The target is ribosomal protein L38e from Heterotrichida.

Target sequence: MQWWVYNNIPMPKEIKDVRMFIQKCRPENNSQKALAKHVTIKKIGKMTKFKLRCSQYLYTMVVDDAEKAEKIKKSLPPSLNKKEV

Starting nanobody, numbered sequentially along the chain: EVQLVESGGGVVQPGGSLRLSCVASRIPSSILVGAWYRQTPGNQRDWLATIYASGSTEYADSVKGRFTVSRDNAKNTVYLQMNSLRPEDTALYYCRDLFGDYWGQGTLVTVSS

Folding the sequences together gives this model.
């Protein structure tokens, strides 16, 4: 257990599983702490970083395949606010 | 880990219609990026259509306007509705999960008089 989690300081959580990330983005996730607010998409070299801001959580996912990143972008809910930087 | 099972293939006359089904297991279809491909003997599998988890769809030019991909998440199923079928649509049809690169076993569609 990380020290900052133990002291109730929230840390960004990296998600490696694409399906888990997409599930966190969906509105059927009814937890108020996990309610998806917006996603930021940033291309960093050959990688794409997705940052999902929920009510009380920040989730991140790094994707090293541009075609996979495009499939992920097309899979995000239409209602979710998306910002490409 | 994802398992896909296609069904609904059969023999149909030109101009006819068929609906193919792809039942997913071990993952909800609501987060599946499902794609349909077809294959004739001696050839590579040709992409036909994709449905993204958002519900957005894409089609190959060769089937646009005749084929429709859809999803019923209550049944955990992705569909391919095929209308105005032609003899050249005869092929083994596959469902594919584009995130995990999993394939179904295929279902045979024969279009002939």
């Amino acid at each position: 257990m990380q020290w900052w989690v133990y002291n109730n300081i929230p840390m960004p959580k990296e998600i490696k599983d694409v399906r888990m990330f997409i599930q966190k983005c969906r509105p059927e996730n009814n937890s108020q702490k996990a309610l998806a607010k917006h996603v930021t998409i940033k291309k960093i070299g050959k990688m794409t970083k997705f940052k999902l801001r929920c009510s009380q959580y920040l989730y991140t996912m790094v994707v090293d395949d541009a075609e996979k990143a495009e499939k992920i972008k097309k899979s995000l809910p239409p209602s979710l606010n998306k910002k490409e930087v | 880990e994802v398992q896909l099972v296609e069904s609904g293939g059969g023999v149909v006359q030109p101009g006819g219609s068929l609906r193919l089904s792809c039942v997913a297991s071990r993952i909800p279809s609501s987060i599946l990026v499902g794609a349909w491909y077809r294959q004739t003997p001696g050839n590579q599998r040709d992409w036909l259509a994709t449905i993204y988890a958002s519900g957005s769809t894409e089609y190959a030019d060769s089937v646009k306007g005749r084929f429709t991909v859809s999803r019923d998440n209550a049944k955990n199923t992705v569909y391919l509705q095929m209308n105005s079928l032609r003899p050249e649509d005869t092929a083994l049809y596959y469902c594919r999960d584009l995130f995990g690169d999993y394939w179904g076993q295929g279902t045979l569609v024969t279009v002939s008089s």

All structures and binding outcomes described here are computational predictions, and none has been measured.

## Candidate 1: L32→F and F99→L

For the variant with L32→F and F99→L, the predicted affinity declines sharply. In the starting binder, F99 in CDR3 rests against the target's helical residues V18, K71 and I72, while L32 in CDR1 only grazes target R19. The variant cannot be placed reliably on the target. Losing an aromatic ring from a partly hydrophobic surface is a plausible cause, although the added bulk at position 32 may contribute. The starting design remains the incumbent.

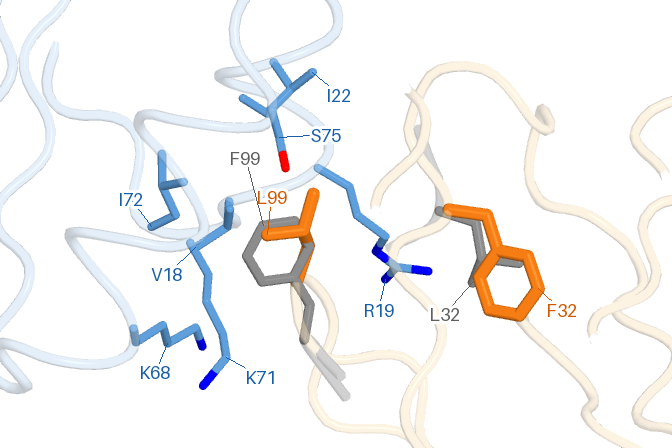
Binder substitutions F99→L and L32→F are shown with old side chains in gray, new ones in orange, and target residues including V18, R19, K71 and I72 in blue. Only one of the repeated predictions is pictured each time, with dashes for its possible hydrogen bonds; the description keeps to bonds found in a majority of the models.

## Candidate 2: S30→A

S30→A, applied to this binder, yields a design predicted to bind about as well as the incumbent. The CDR1 serine makes only glancing contact with target R26, and the alanine is similarly peripheral to target R19. The hydroxyl therefore seems to contribute little in this pose, and the substitution is not kept.

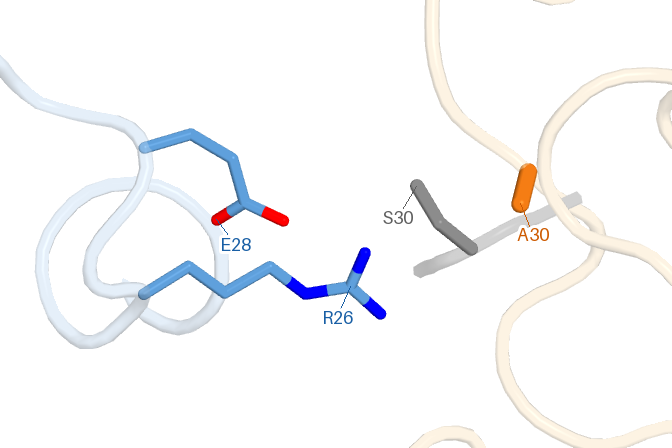
Binder substitution S30→A is shown with target R26 and E28.

## Candidate 3: V33→N

In this binder, V33→N boosts predicted binding. The CDR1 valine scarcely reaches target S75, whereas asparagine forms a hydrogen bond to it. An amide can pair with a serine hydroxyl as a hydrocarbon cannot, which probably explains the gain. Elsewhere, binder E58 settles against target K74, and binder A53 loses its packing with target S75. This candidate becomes the incumbent.

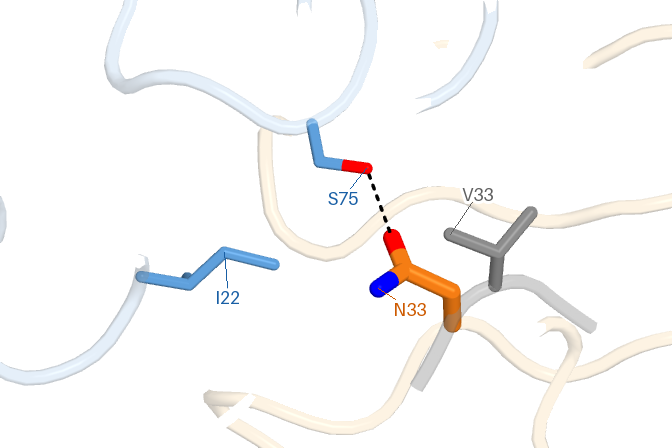
Binder substitution V33→N is shown with target I22 and S75.

## Candidate 4: F99→D

F99→D is flagged for a large predicted loss of affinity. The incumbent's phenylalanine lies against target V18, K68, K71 and I72, and with aspartate there is no dependable model of the complex. The two lysines might seem to invite an acid, but their long aliphatic stems can also form a nonpolar surface with valine and isoleucine. A short carboxylate would probably cover that surface poorly and be costly to strip of water. F99 is retained.

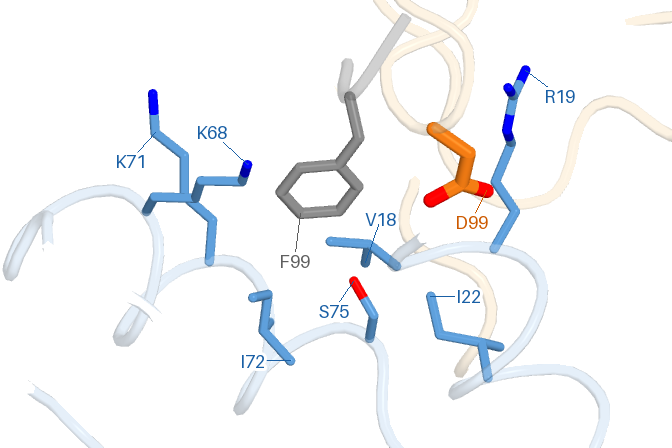
The F99→D variant is laid onto the earlier pose beside target V18, K68, K71 and I72.

## Candidate 5: N33→F and A53→I

Should N33→F and A53→I be made, recognition of the target is expected to deteriorate greatly. Phenylalanine cannot reproduce the hydrogen bond from binder N33 to target S75, and isoleucine adds branched bulk in CDR2, where A53 brushes target I22, R26 and S75. No convincing bound arrangement emerges. The lost bond and crowding around the target serine are both reasonable explanations, and the incumbent stands.

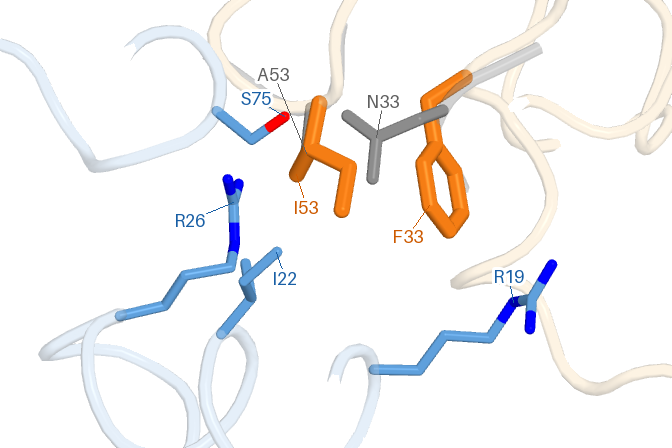
Binder substitutions A53→I and N33→F are shown with target R19, I22, R26 and S75.

## Candidate 6: S56→Y

For the S56→Y variant, the computed affinity improves. Serine at this CDR2 position hardly meets target K74, but tyrosine packs against it, presumably because the ring offers a broad face to the lysine's methylene groups. The gain comes even though the hydrogen bond between binder N33 and target S75 disappears. Y56 joins N33 in the new incumbent.

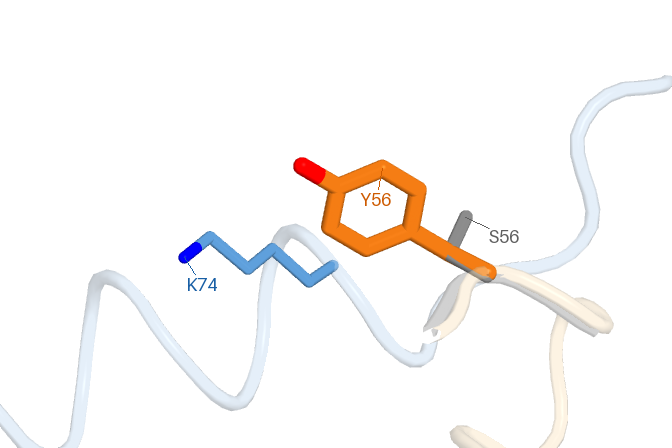
Binder substitution S56→Y is shown with target K74.

## Candidate 7: E58→Y and D97→K

Applied together, E58→Y and D97→K yield a much looser binder in the prediction. In the incumbent, E58 in CDR2 forms a salt bridge with target K74, and D97 in CDR3 forms another with target R19. The candidate removes both acids, introduces a positive charge where the arginine could repel it, and has no reliable pose. Poorer charge complementarity is the likely cause, though the share of each substitution is unknown. Neither is kept.

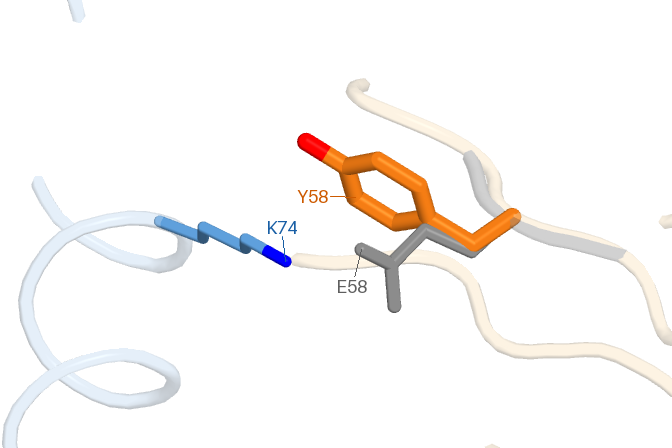
Binder substitution E58→Y is shown near target K74, with the variant laid onto the earlier pose.

## Candidate 8: Y56→S and F99→W

In this binder, Y56→S with F99→W strengthens modelled binding. Tryptophan keeps the phenylalanine's contacts with target V18, K68, K71 and I72, extends to R19, I22 and S75, and forms a hydrogen bond to S75. The restored binder S56 still lies against target K74, as the tyrosine did.

The pose also shifts. Binder N33 now bonds to the backbone of target S75, and binder S54 gains a main-chain hydrogen bond with target K74. Binder I27 and I31 lose their packing with target R19, and I31 also leaves target Q23. The indole, which combines a larger surface with a hydrogen-bond donor, is a plausible source of the gain, but its effect is not isolated here. Both substitutions pass into the incumbent.

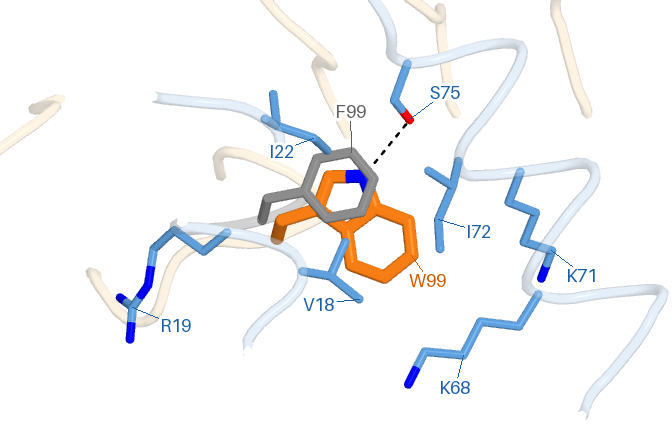
Binder substitution F99→W is shown among target V18, R19, I22, K68, K71, I72 and S75, with the old binder laid onto the new pose.

## Candidate 9: A53→Y and W99→S

The prediction flags A53→Y with W99→S for a severe loss of affinity. Serine is far too small to span the target surface that binder W99 covers, from V18 and I22 to I72 and S75. Tyrosine, meanwhile, may not fit where binder A53 sits against target S75. The complex is too uncertain to separate these effects, and the incumbent is unchanged.

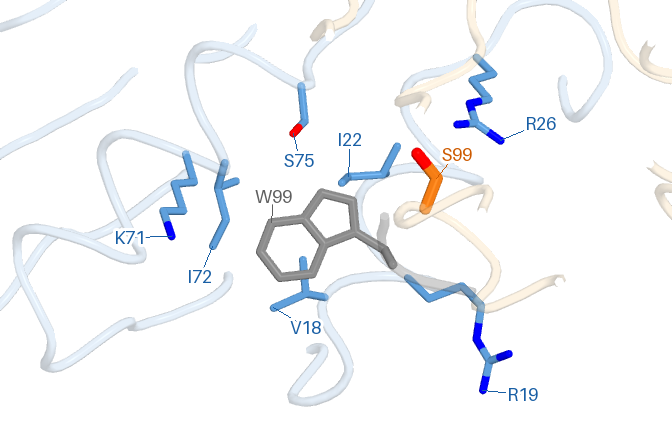
Binder substitution W99→S is shown near target V18, I22, I72 and S75, with the variant laid onto the earlier pose.

## Candidate 10: S54→D and D101→Q

Should S54→D and D101→Q be made, recognition of the target is predicted to improve. In CDR2, D54 preserves the packing and main-chain hydrogen bond with target K74, although the serine's side-chain bond is lost. Neighbouring A53 gains its own main-chain bond to that lysine. In CDR3, Q101 replaces a salt bridge to target R19 with simple packing.

Closer backbone pairing and an acid near a lysine may outweigh these losses, but the contacts do not fully explain the result. Both substitutions are carried forward.

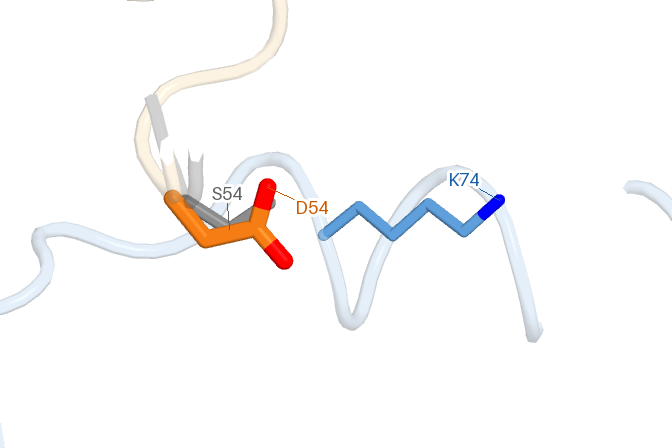
Binder substitution S54→D is shown with target K74.

## Candidate 11: S30→D and W99→F

For the variant with S30→D and W99→F, the modelled affinity falls steeply. In the present incumbent, S30 bonds to target R26 through both backbone and side chain, and aspartate keeps only the backbone bond. Phenylalanine still meets target V18, R19, I22 and S75, but gives up K68, K71, I72 and the hydrogen bond to S75.

New salt bridges, from binder E58 to target K71 and binder D97 to target R26, do not compensate. Either substitution could contribute to the decline, and both are discarded.

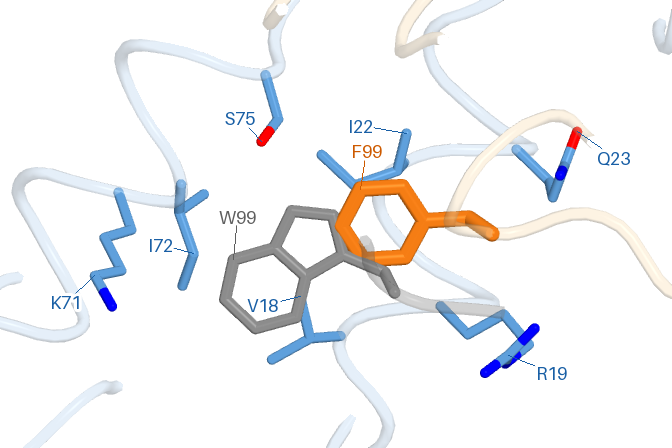
Binder substitution W99→F is shown with target V18, R19, I22, K71, I72 and S75.

## Candidate 12: D54→N and E58→L

D54→N and E58→L, applied to the incumbent, yield a binder expected to be far weaker. Binder D54 packs and pairs its backbone with target K74, which asparagine could in principle also do, and binder E58 now only skims target K71. These contacts do not readily explain why the variant lacks a credible pose. Removing two negative charges near target lysines may weaken longer-range attraction. Both acids stay.

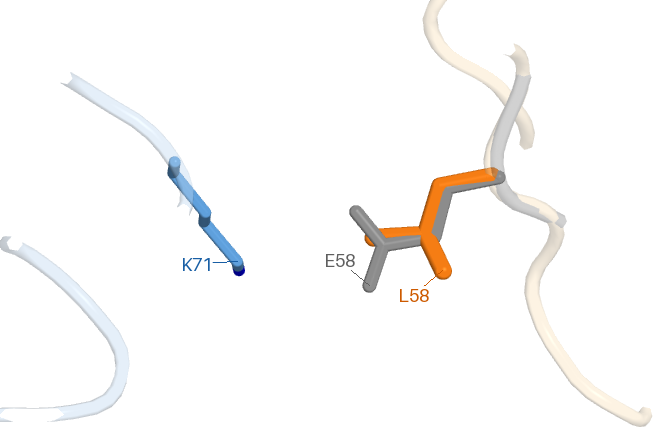
Binder substitution E58→L is shown near target K71, with the variant laid onto the earlier pose.

## Candidate 13: W99→I

In this binder, W99→I reduces predicted binding. The pose shifts, leaving isoleucine against target R19, I22, Q23 and R26, without the tryptophan's contacts to V18 or the helix running from K68 to S75. Binder S30 and L32 release target R26, which binder I31 contacts instead. Binder E58 gains a salt bridge to target K71, but binder R96 approaches the like-charged target R19.

This single substitution suggests that a compact aliphatic side chain cannot bridge both helical parts of the site. W99 is retained.

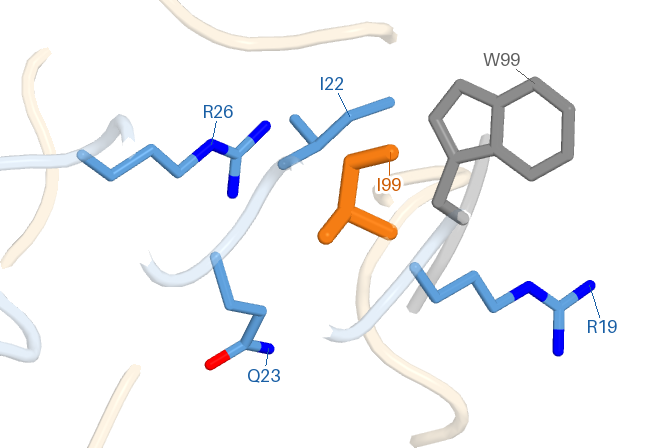
Binder substitution W99→I is shown with target R19, I22, Q23 and R26, with the old binder laid onto the new pose.

## Candidate 14: Y52→W

Y52→W is flagged for a large drop in computed affinity. The CDR2 tyrosine lies against target K71 and K74, as it does in the starting design, whereas the tryptophan variant has no well-defined placement. The fused rings may be too wide for this position, or the phenol's shape may particularly suit the two lysines. Aromatic character alone appears insufficient, and the incumbent keeps Y52.

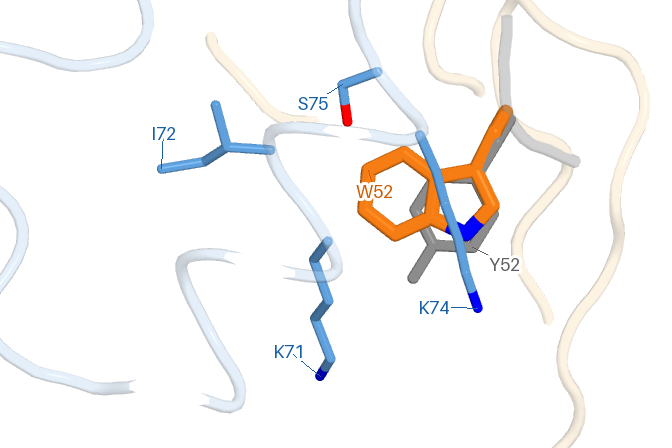
The Y52→W variant is laid onto the earlier pose beside target K71, I72, K74 and S75.

## Candidate 15: S30→N and Y52→M

Should S30→N and Y52→M be made, predicted recognition of the target deteriorates greatly. Asparagine changes the reach of a binder side chain that bonds to target R26, and flexible methionine replaces the flat ring against target K71 and K74. No trustworthy pose results. The outcome is consistent with a preference for tyrosine at position 52, although position 30 may share responsibility. Neither substitution is adopted.

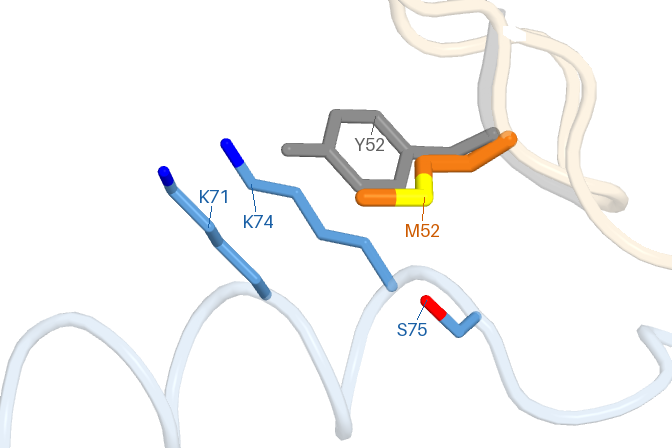
Binder substitution Y52→M is shown near target K71, K74 and S75, with the variant laid onto the earlier pose.

## Candidate 16: W99→L and Q101→D

For the variant with W99→L and Q101→D, the expected affinity declines sharply. In a shifted pose, leucine packs against only target R19 and I22, with a hydrogen bond from its backbone to R19. Binder S30 and L32 lose target R26, which instead meets binder I31 and forms a salt bridge with binder D97. Binder D101 recovers its salt bridge to target R19. The added ion pairs apparently cannot replace the broad tryptophan contact and the original CDR1 arrangement, and the incumbent stands.

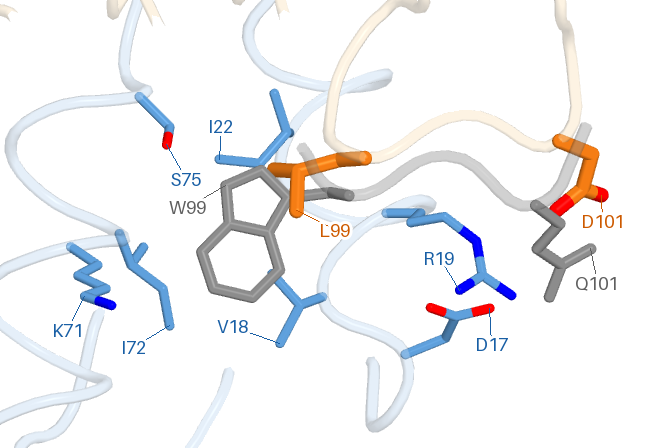
Binder substitutions W99→L and Q101→D are shown with target residues including D17, V18, R19 and I22.

## What the target favors

The best design overall is candidate 10, which carries V33→N, S54→D, F99→W and D101→Q. It is predicted to bind far better than the starting nanobody, and its interface is modelled with confidence.

Final sequence: EVQLVESGGGVVQPGGSLRLSCVASRIPSSILNGAWYRQTPGNQRDWLATIYADGSTEYADSVKGRFTVSRDNAKNTVYLQMNSLRPEDTALYYCRDLWGQYWGQGTLVTVSS

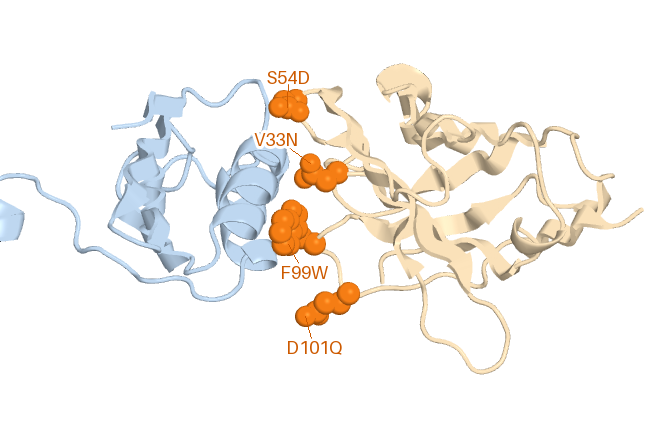
The final complex is shown with the target in pale blue, the binder in pale orange, and side chains that differ from the start as orange spheres.

The predictions favor an interface centred on tryptophan at binder position 99, where one side chain spans target V18, R19, I22, K68, K71 and I72 and bonds to S75. In CDR2, they favor tyrosine at 52 against target K71 and K74, followed by a small alanine at 53 and an aspartate at 54, both bonded through their backbones to K74. In CDR1, short polar side chains suit the site, with N33 bonding to target S75 and S30 to target R26, while L32 supplies nonpolar contact with target R26 and P77. Binder Q101 rests against target R19, although its apparent benefit is not separated from that of D54.

The predictions disfavor a smaller residue at 99 and tryptophan at 52. Paired substitutions also argue, less specifically, against bulky residues at 33 and 53 and against stripping acids from 54, 58 and 97, which lie near a basic target surface. Extra salt bridges do not rescue any candidate that gives up W99, so charge complementarity appears most useful when the central aromatic packing and its surrounding hydrogen bonds are preserved.